Researcher: The target is bacterial threonylcarbamoyl-AMP synthase: MRIMLLPINPAHPEPRKIARAVEVLQGGGVIAYPTGTVYGIGCNLMDRKAIERVYSIKGATQKKPFSFLCYDLSDIARYARVDDAAYRIMRRLVPGPYTFVLEATKEVPRLVLTKRNTVGIRVPDHPAARMLLQQLGQPIISTSASKDGRIETDPAEIDRIFPGLDLVLDAGPGGHVPSTVLAILENGQIEVLREGSGPIDAVFSPQGSRPPMPPAEP

The starting design is a 91-residue minibinder: MAKVLDTVKLTLYDEDGNKVNAYLIAAEDDDGNLSIFFYFYDGKERKPLLAIILPTKNPEESIEKLIEKLKSKKGRKLIKRVKEYYRRQYR

Computed backbone of the complex, before any changes:
């Protein structure tokens, strides 16, 4: 039997259905899932063959860095160096639509390590992603469900566009605006690598003050 | 809305030597906290790209230091990296 599309309740995902996805991950499978932003495609972080399958499914775009989906900040500290300045900012923003680019520890598999020795880490806020990480008990290697600059929002189309997936957790249409990508440095400097779904207001101001805009260019 | 205290316009370059029009804006939030915001316009984009938020207690000194860093090899690499993130699909 081919079971590619597994419908789940987006607000109250069914634990037995999430457990099936966990079994697929533990068996070296590659799955798609909602994240609260764009759908993710991912696998077990400890499975080298599964990581290679994710690269193949994405069409050999091996230069694109993958990220770790983590349940909470304790997972992050294992895989990335987090100083006090970064921790204070991240604590305000997680769970949420932010990806943090941080210096990697030795725990990060070489296959997913960037040339800059960094790792992207996210603590997602989607109930299904959170339950998946909780039941799995470890991070997931993850990339966006996008191809050739186009983000795919329909879980039925994800199955078609990304052949070789073992399971798609269908929570309905996903977002088309990716996470906000931040690098947080020791002096409290924040490099905004991509402004996405995560509000910048929350990044620099606990009160949510809006940043100034530069003069318009002709 | 943060209160703007100063705006510095300058020309910077990415790692490939491509010109960008850049702005450093010092602003104060509603709690009185000061930050420097670094924006630049990609030559192909009409919308500004926010690339750095730098909390500071001395905006004049921080702007001077940030300009030095942005003109360096590290700064040119950052500008190119931000362009690539906007132009490519990432996590």
């Amino acid at each position: 039997m081919r079971i590619m599309l597994l419908p789940i309740n987006p607000a109250h995902p069914e634990p037995r259905k999430i457990a099936r996805a966990v079994e697929v991950l533990q068996g070296g499978g590659v799955i798609a899932y909602p994240t609260g932003t764009v759908y993710g495609i991912g696998c077990n972080l400890m499975d080298r063959k599964a990581i290679e399958r994710v690269y193949s499914i994405k069409g050999a775009t091996q230069k694109k860095p993958f990220s770790f989906l983590c349940y909470d900040l304790s997972d992050i500290a294992r895989y990335a160096r987090v100083d006090d300045a970064a921790y204070r900012i991240m604590r305000r923003l997680v769970p949420g639509p932010y990806t943090f680019v941080l210096e990697a520890t030795k725990e990060v598999p070489r296959l997913v390590l960037t040339k800059r020795n960094t790792v992207g880490i996210r603590v997602p806020d989607h109930p299904a992603a959170r339950m998946l990480l909780q039941q799995l008990g470890q991070p997931i290697i993850s990339t966006s469900a996008s191809k050739d600059g186009r983000i795919e929002t329909d879980p039925a189309e994800i199955d078609r566009i990304f052949p070789g997936l073992d399971l798609v957790l269908d929570a309905g249409p996903g977002g088309h605006v990716p996470s906000t990508v931040l690098a947080i440095l020791e002096n409290g400097q924040i490099e905004v690598l991509r402004e996405g779904s995560g509000p910048i207001d929350a990044v620099f101001s606990p009160q949510g003050s809006r940043p100034p805009m530069p003069p318009a260019e002709p | 809305m943060a209160k703007v205290l100063d705006t510095v316009k300058l020309t910077l370059y990415d790692e490939d030597g491509n010109k960008v029009n850049a702005y450093l804006i010092a602003a104060e939030d509603d709690d009185g906290n000061l930050s420097i915001f670094f924006y630049f316009y990609d030559g192909k984009e009409r919308k500004p790209l926010l690339a750095i938020i730098l909390p500071t207690k001395n905006p004049e000194e921080s702007i001077e230091k940030l300009i030095e860093k942005l003109k360096s090899k590290k700064g040119r690499k950052l500008i190119k990296r931000v362009k690539e993130y906007y132009r490519r699909q990432y996590r």

Where do they meet?

Modeller: The binder's fourth strand pairs with the target's backbone at Ile190 and Val192. Its sheet cradles the target's proline-rich tail around Pro212 and Pro214, while its second helix covers target Leu193. All structures and binding changes here are computed predictions, not observations.

Researcher: Any benefit from changing the binder's tyrosine 39 to phenylalanine and alanine 51 to glutamate?

Modeller: None, a large predicted liability, with no reliable pose. Phenylalanine lacks the hydroxyl that third-strand Tyr39 offers to target Pro212's backbone. Glutamate adds bulk and charge where Ala51 pairs with target Val192. Either could be responsible.

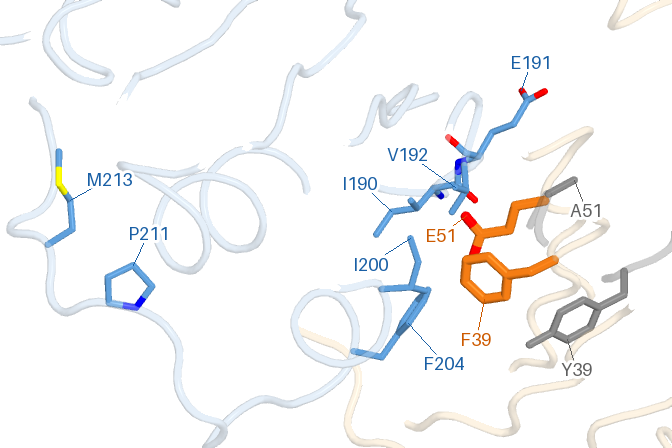
Tyrosine 39 to phenylalanine and alanine 51 to glutamate near target Val192 and Pro211, with old side chains gray, new ones orange and target residues blue. Each close-up shows one of several predicted models, with close polar atoms joined by dashes; some don't hold up in repeat predictions, and the text doesn't count them.

Researcher: Consider tyrosine 85 to leucine. Does it raise, lower or preserve binding?

Modeller: It lowers predicted binding sharply. From the second helix, tyrosine touches target Val181, Leu193 and Arg194. Leucine reaches only Leu193, suggesting this patch needs the ring's breadth.

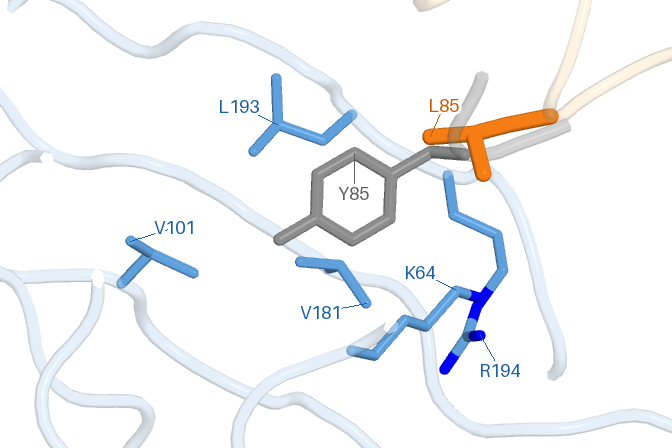
Tyrosine 85 to leucine beside target Val181, Leu193 and Arg194.

Researcher: Is the mutant with methionine 1 to leucine and tyrosine 85 to tryptophan stronger or weaker than the baseline?

Modeller: Weaker, as modelled. Position 1 only grazes target Arg210 either way. Tryptophan keeps tyrosine's partners and adds target Lys64, so the contacts don't explain the loss.

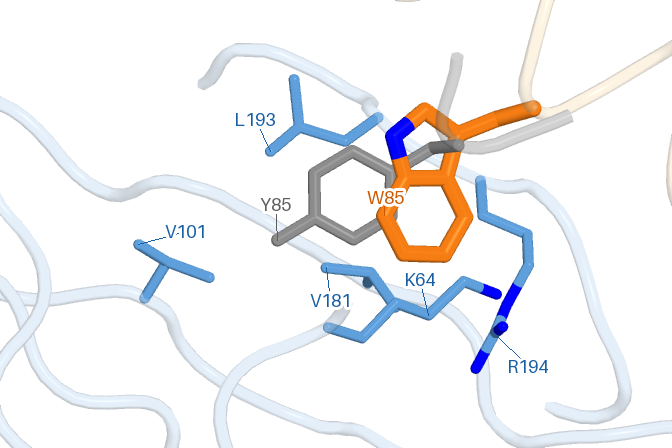
Tyrosine 85 to tryptophan beside target Lys64, Val181 and Leu193.

Researcher: Any benefit from valine 4 to isoleucine with leucine 5 to isoleucine?

Modeller: No predicted benefit, no harm. On the first strand, Ile4 rests against target Pro212, which valine only brushes, while position 5 stays off the interface. The starting design remains the baseline.

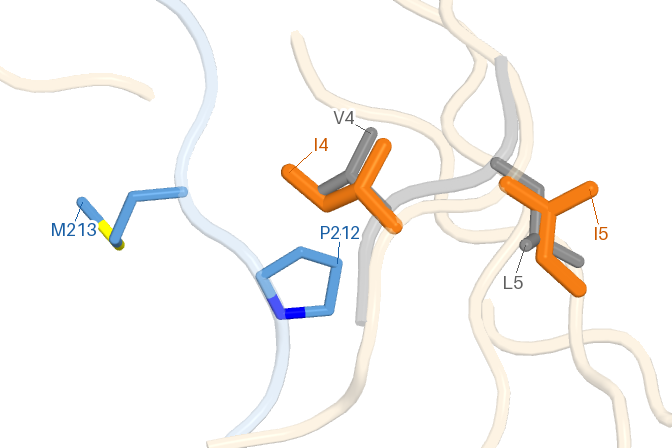
Valine 4 and leucine 5, each to isoleucine, with target Pro212 and Met213.

Researcher: Take leucine 78 to histidine with tyrosine 85 to tryptophan. What happens to binding?

Modeller: It falls steeply in the prediction. On the second helix, His78 still touches target Glu191, but Trp85 trades target Val181 for Lys64, and binder Arg81 no longer leans on target Arg116. The helix may sit less well, though neither change is isolated.

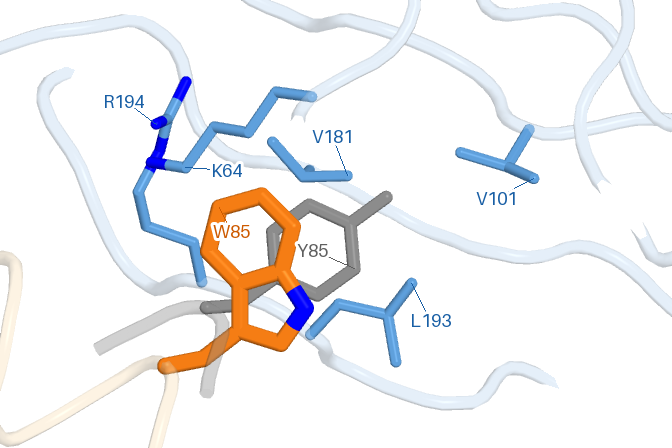
Tyrosine 85 to tryptophan amid target Lys64, Leu193 and Arg194.

Researcher: Is the arginine 88 to glutamate mutant stronger or weaker?

Modeller: Stronger by prediction, and it becomes the baseline. Neither side chain on the second helix makes a lasting target contact here. Reversing the charge may suit a surface bearing target Lys64 and Arg194, but that is inference.

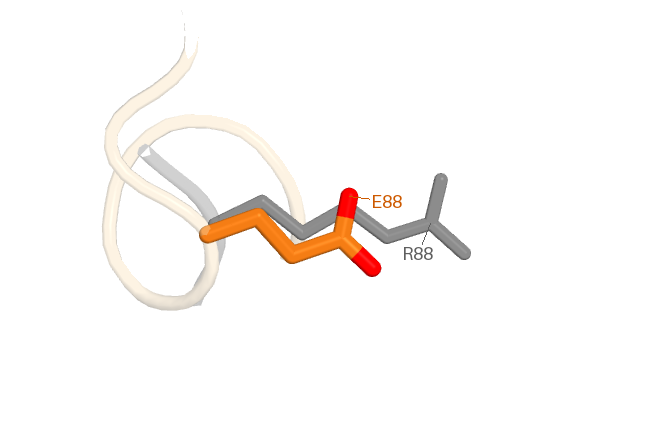
Arginine 88 to glutamate, with no target residue close enough to draw.

Researcher: Does alanine 51 to glutamine bring any benefit?

Modeller: None. It is a major predicted liability, leaving no dependable pose. Alanine's backbone hydrogen-bonds to target Val192. Since neutral glutamine alone does this, the strand pairing may leave little room for a long side chain.

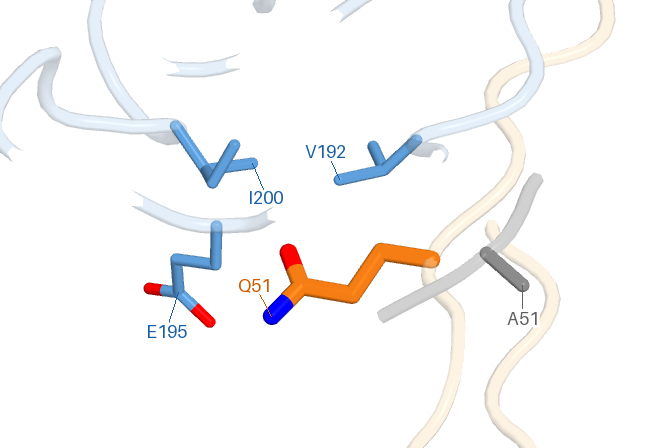
Alanine 51 to glutamine near target Val192, Glu195 and Ile200.

Researcher: Does valine 82 to glycine raise, lower or preserve binding?

Modeller: It greatly lowers computed binding. Valine's contact with target Leu193 disappears, and binder Tyr85 loses target Val181. A new salt bridge from binder Arg81 to target Glu191 doesn't compensate. Glycine removes hydrophobic surface and may loosen the second helix.

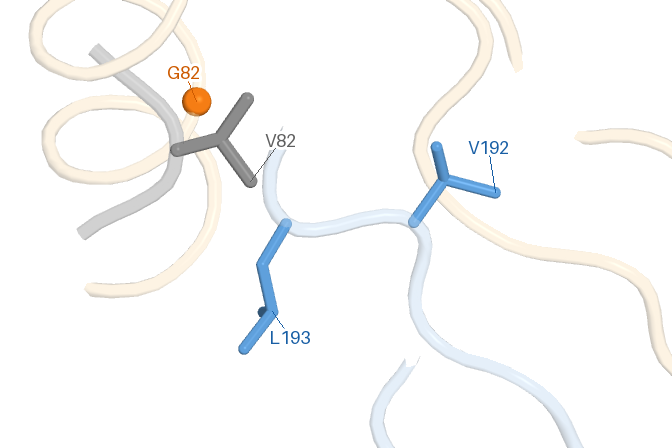
Valine 82 to glycine beside target Val192 and Leu193.

Researcher: Stronger or weaker with asparagine 21 to tyrosine and arginine 81 to tyrosine?

Modeller: Much weaker, the model predicts. In the baseline, second-strand Asn21 hydrogen-bonds to target Glu217, and helical Arg81 lies against target Leu193 and Arg116, despite the latter's like charge. The mutant cannot be placed reliably, so the cause is unclear.

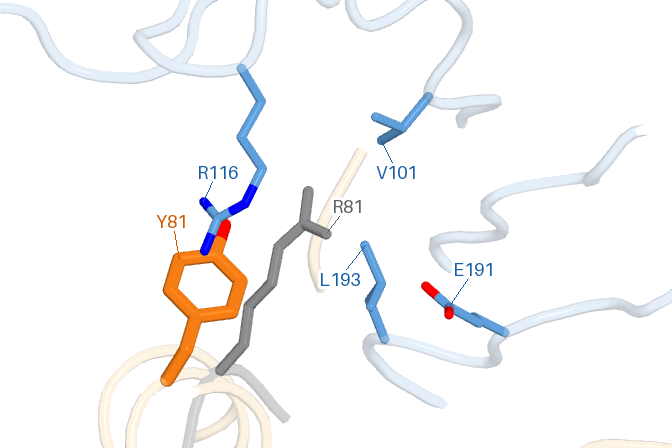
Arginine 81 to tyrosine, laid onto the earlier pose, near target Arg116 and Leu193.

Researcher: Any gain from isoleucine 52 to serine with lysine 69 to tyrosine?

Modeller: Yes, a predicted benefit, and both join Glu88 in the baseline. On the fourth strand, serine hydrogen-bonds to target Gln189, where isoleucine merely rests. On the first helix, lysine has no stable contact, whereas tyrosine covers Gln189 and hydrogen-bonds to target Glu191. Both plausibly suit these polar side chains, but the credit can't be divided.

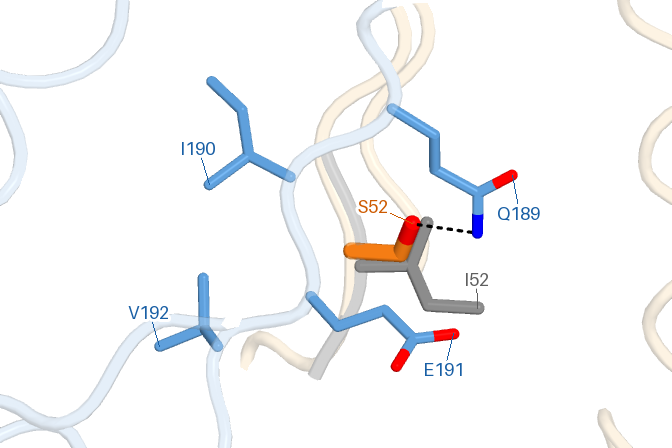
Isoleucine 52 to serine beside target Gln189 and Glu191.

Researcher: Consider isoleucine 53 to phenylalanine. Does binding rise, fall or hold?

Modeller: It is predicted to fall a long way. The backbone bond to target Ile190 and contact with target Phe204 survive, but the side chain leaves target Val192 for Ile190 and Val203. Binder Tyr69 also loses its bond to target Glu191. The ring may be too bulky to keep the strand seated.

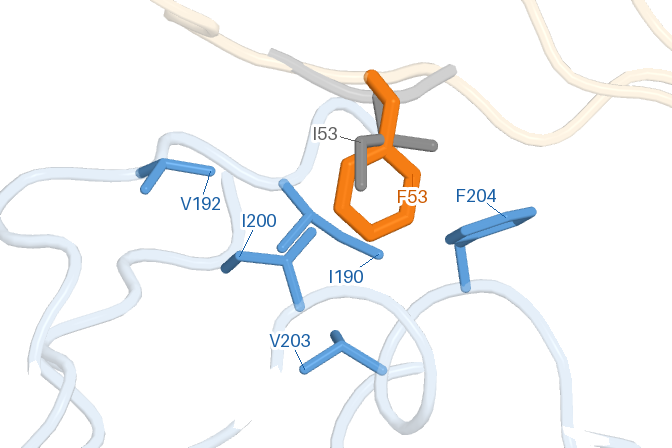
Isoleucine 53 to phenylalanine among target Ile190, Val192, Val203 and Phe204.

Researcher: Is the leucine 78 to arginine mutant stronger or weaker than the baseline?

Modeller: Far weaker, as computed. Arginine adds a salt bridge to leucine's partner, target Glu191, but binder Ser52 and Tyr69 lose their hydrogen bonds, and binder Ile53 loses target Val192. The new pairing seems to displace a more useful network.

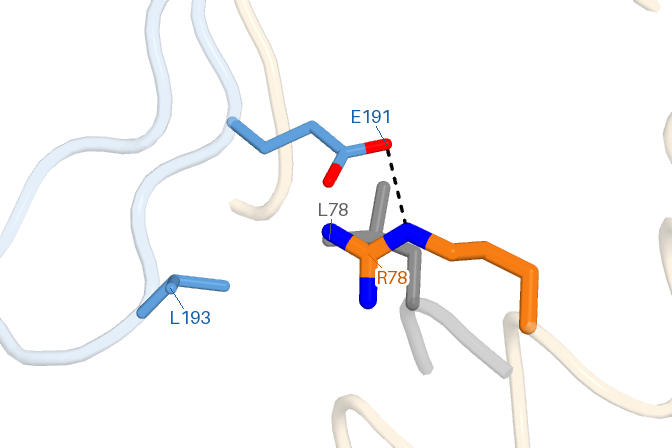
Leucine 78 to arginine beside target Glu191 and Leu193.

Researcher: Any benefit from alanine 51 to valine together with isoleucine 53 to phenylalanine?

Modeller: None, a heavy predicted cost. Both backbone bonds persist, and Phe53 again shifts from target Val192 toward Ile190 and Val203. Phenylalanine is costly alone, so this shows only that valine doesn't rescue it.

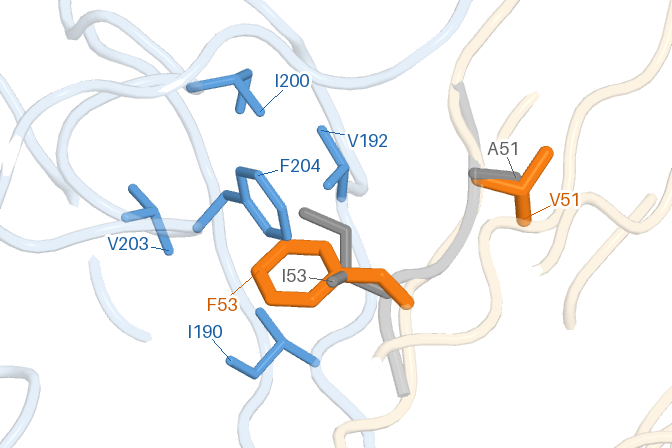
Alanine 51 to valine and isoleucine 53 to phenylalanine near target Ile190, Val192 and Phe204.

Researcher: What do isoleucine 36 to valine and glutamine 89 to glutamate do to binding?

Modeller: They preserve it in the model, and the baseline stays. Third-strand position 36 has no persistent target contact either way. On the second helix, position 89 swaps contact with target Pro178 for a salt bridge to target Arg194, apparently an even trade.

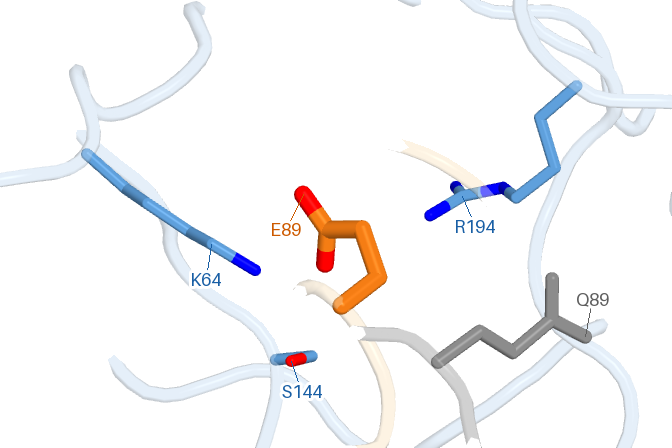
Glutamine 89 to glutamate near target Lys64 and Arg194, with the old binder laid onto the new pose.

Researcher: Stronger or weaker with leucine 66 to serine and glutamate 88 to glutamine?

Modeller: Much weaker by prediction, with no trustworthy pose. In the current baseline, Glu88 forms a salt bridge with target Lys64, which neutral glutamine cannot. Leu66 only skims target Gln189, but may support the binder's fold from the first helix. Either loss could matter.

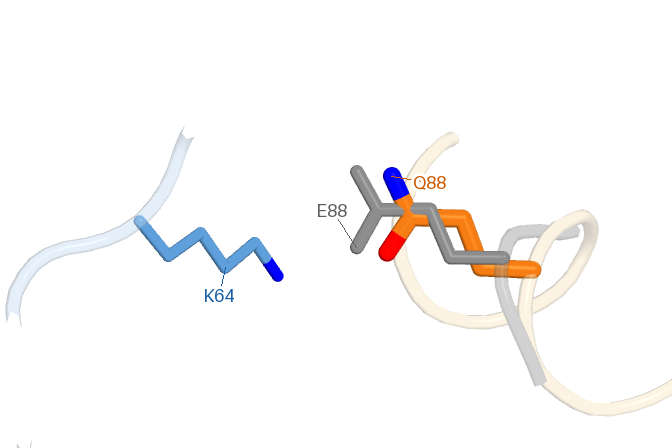
Glutamate 88 to glutamine, laid onto the earlier pose, beside target Lys64.

Researcher: Any benefit from glutamine 89 to glutamate alone?

Modeller: No benefit or harm is predicted, so it isn't kept. Glutamate gives up target Pro178 and just brushes target Ser146. The bridge to target Arg194 doesn't recur, suggesting it is not dependable.

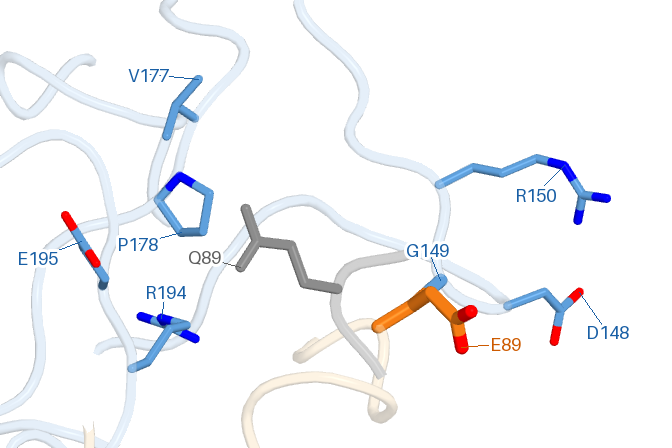
Glutamine 89 to glutamate near target Pro178 and Arg194.

Researcher: Which design comes out best overall?

Modeller: The one carrying isoleucine 52 to serine, lysine 69 to tyrosine and arginine 88 to glutamate. It is predicted to bind far better than the start, with a confidently modelled interface: MAKVLDTVKLTLYDEDGNKVNAYLIAAEDDDGNLSIFFYFYDGKERKPLLASILPTKNPEESIEKLIEYLKSKKGRKLIKRVKEYYREQYR

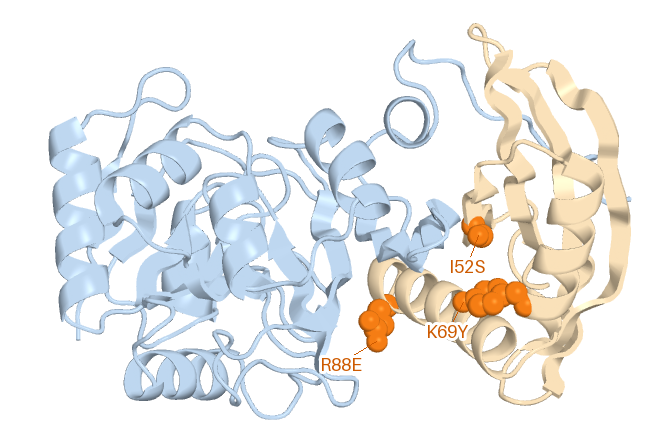
The final complex, with the target pale blue, the binder pale orange and side chains differing from the start as orange spheres.

Researcher: So what does this target want from a binder?

Modeller: The predictions favor a strand paired with target Ile190 and Val192, with small alanine at binder position 51 and isoleucine at 53. Binder Leu78, Val82 and Tyr85 supply aliphatic and aromatic cover around target Glu191 and Leu193. Binder aromatics at 23, 37, 39 and 41 line the proline-rich tail, though none is changed in isolation.

Around that core, they favor binder Ser52 and Tyr69 together as hydrogen-bond partners for target Gln189 and Glu191, and an acid at binder position 88 near target Lys64. In the binder, they disfavor long side chains at 51, phenylalanine at 53, arginine at 78, glycine at 82 and leucine at 85, and probably tryptophan there too. An added salt bridge or bigger ring is no assurance of better predicted binding, especially when existing contacts give way.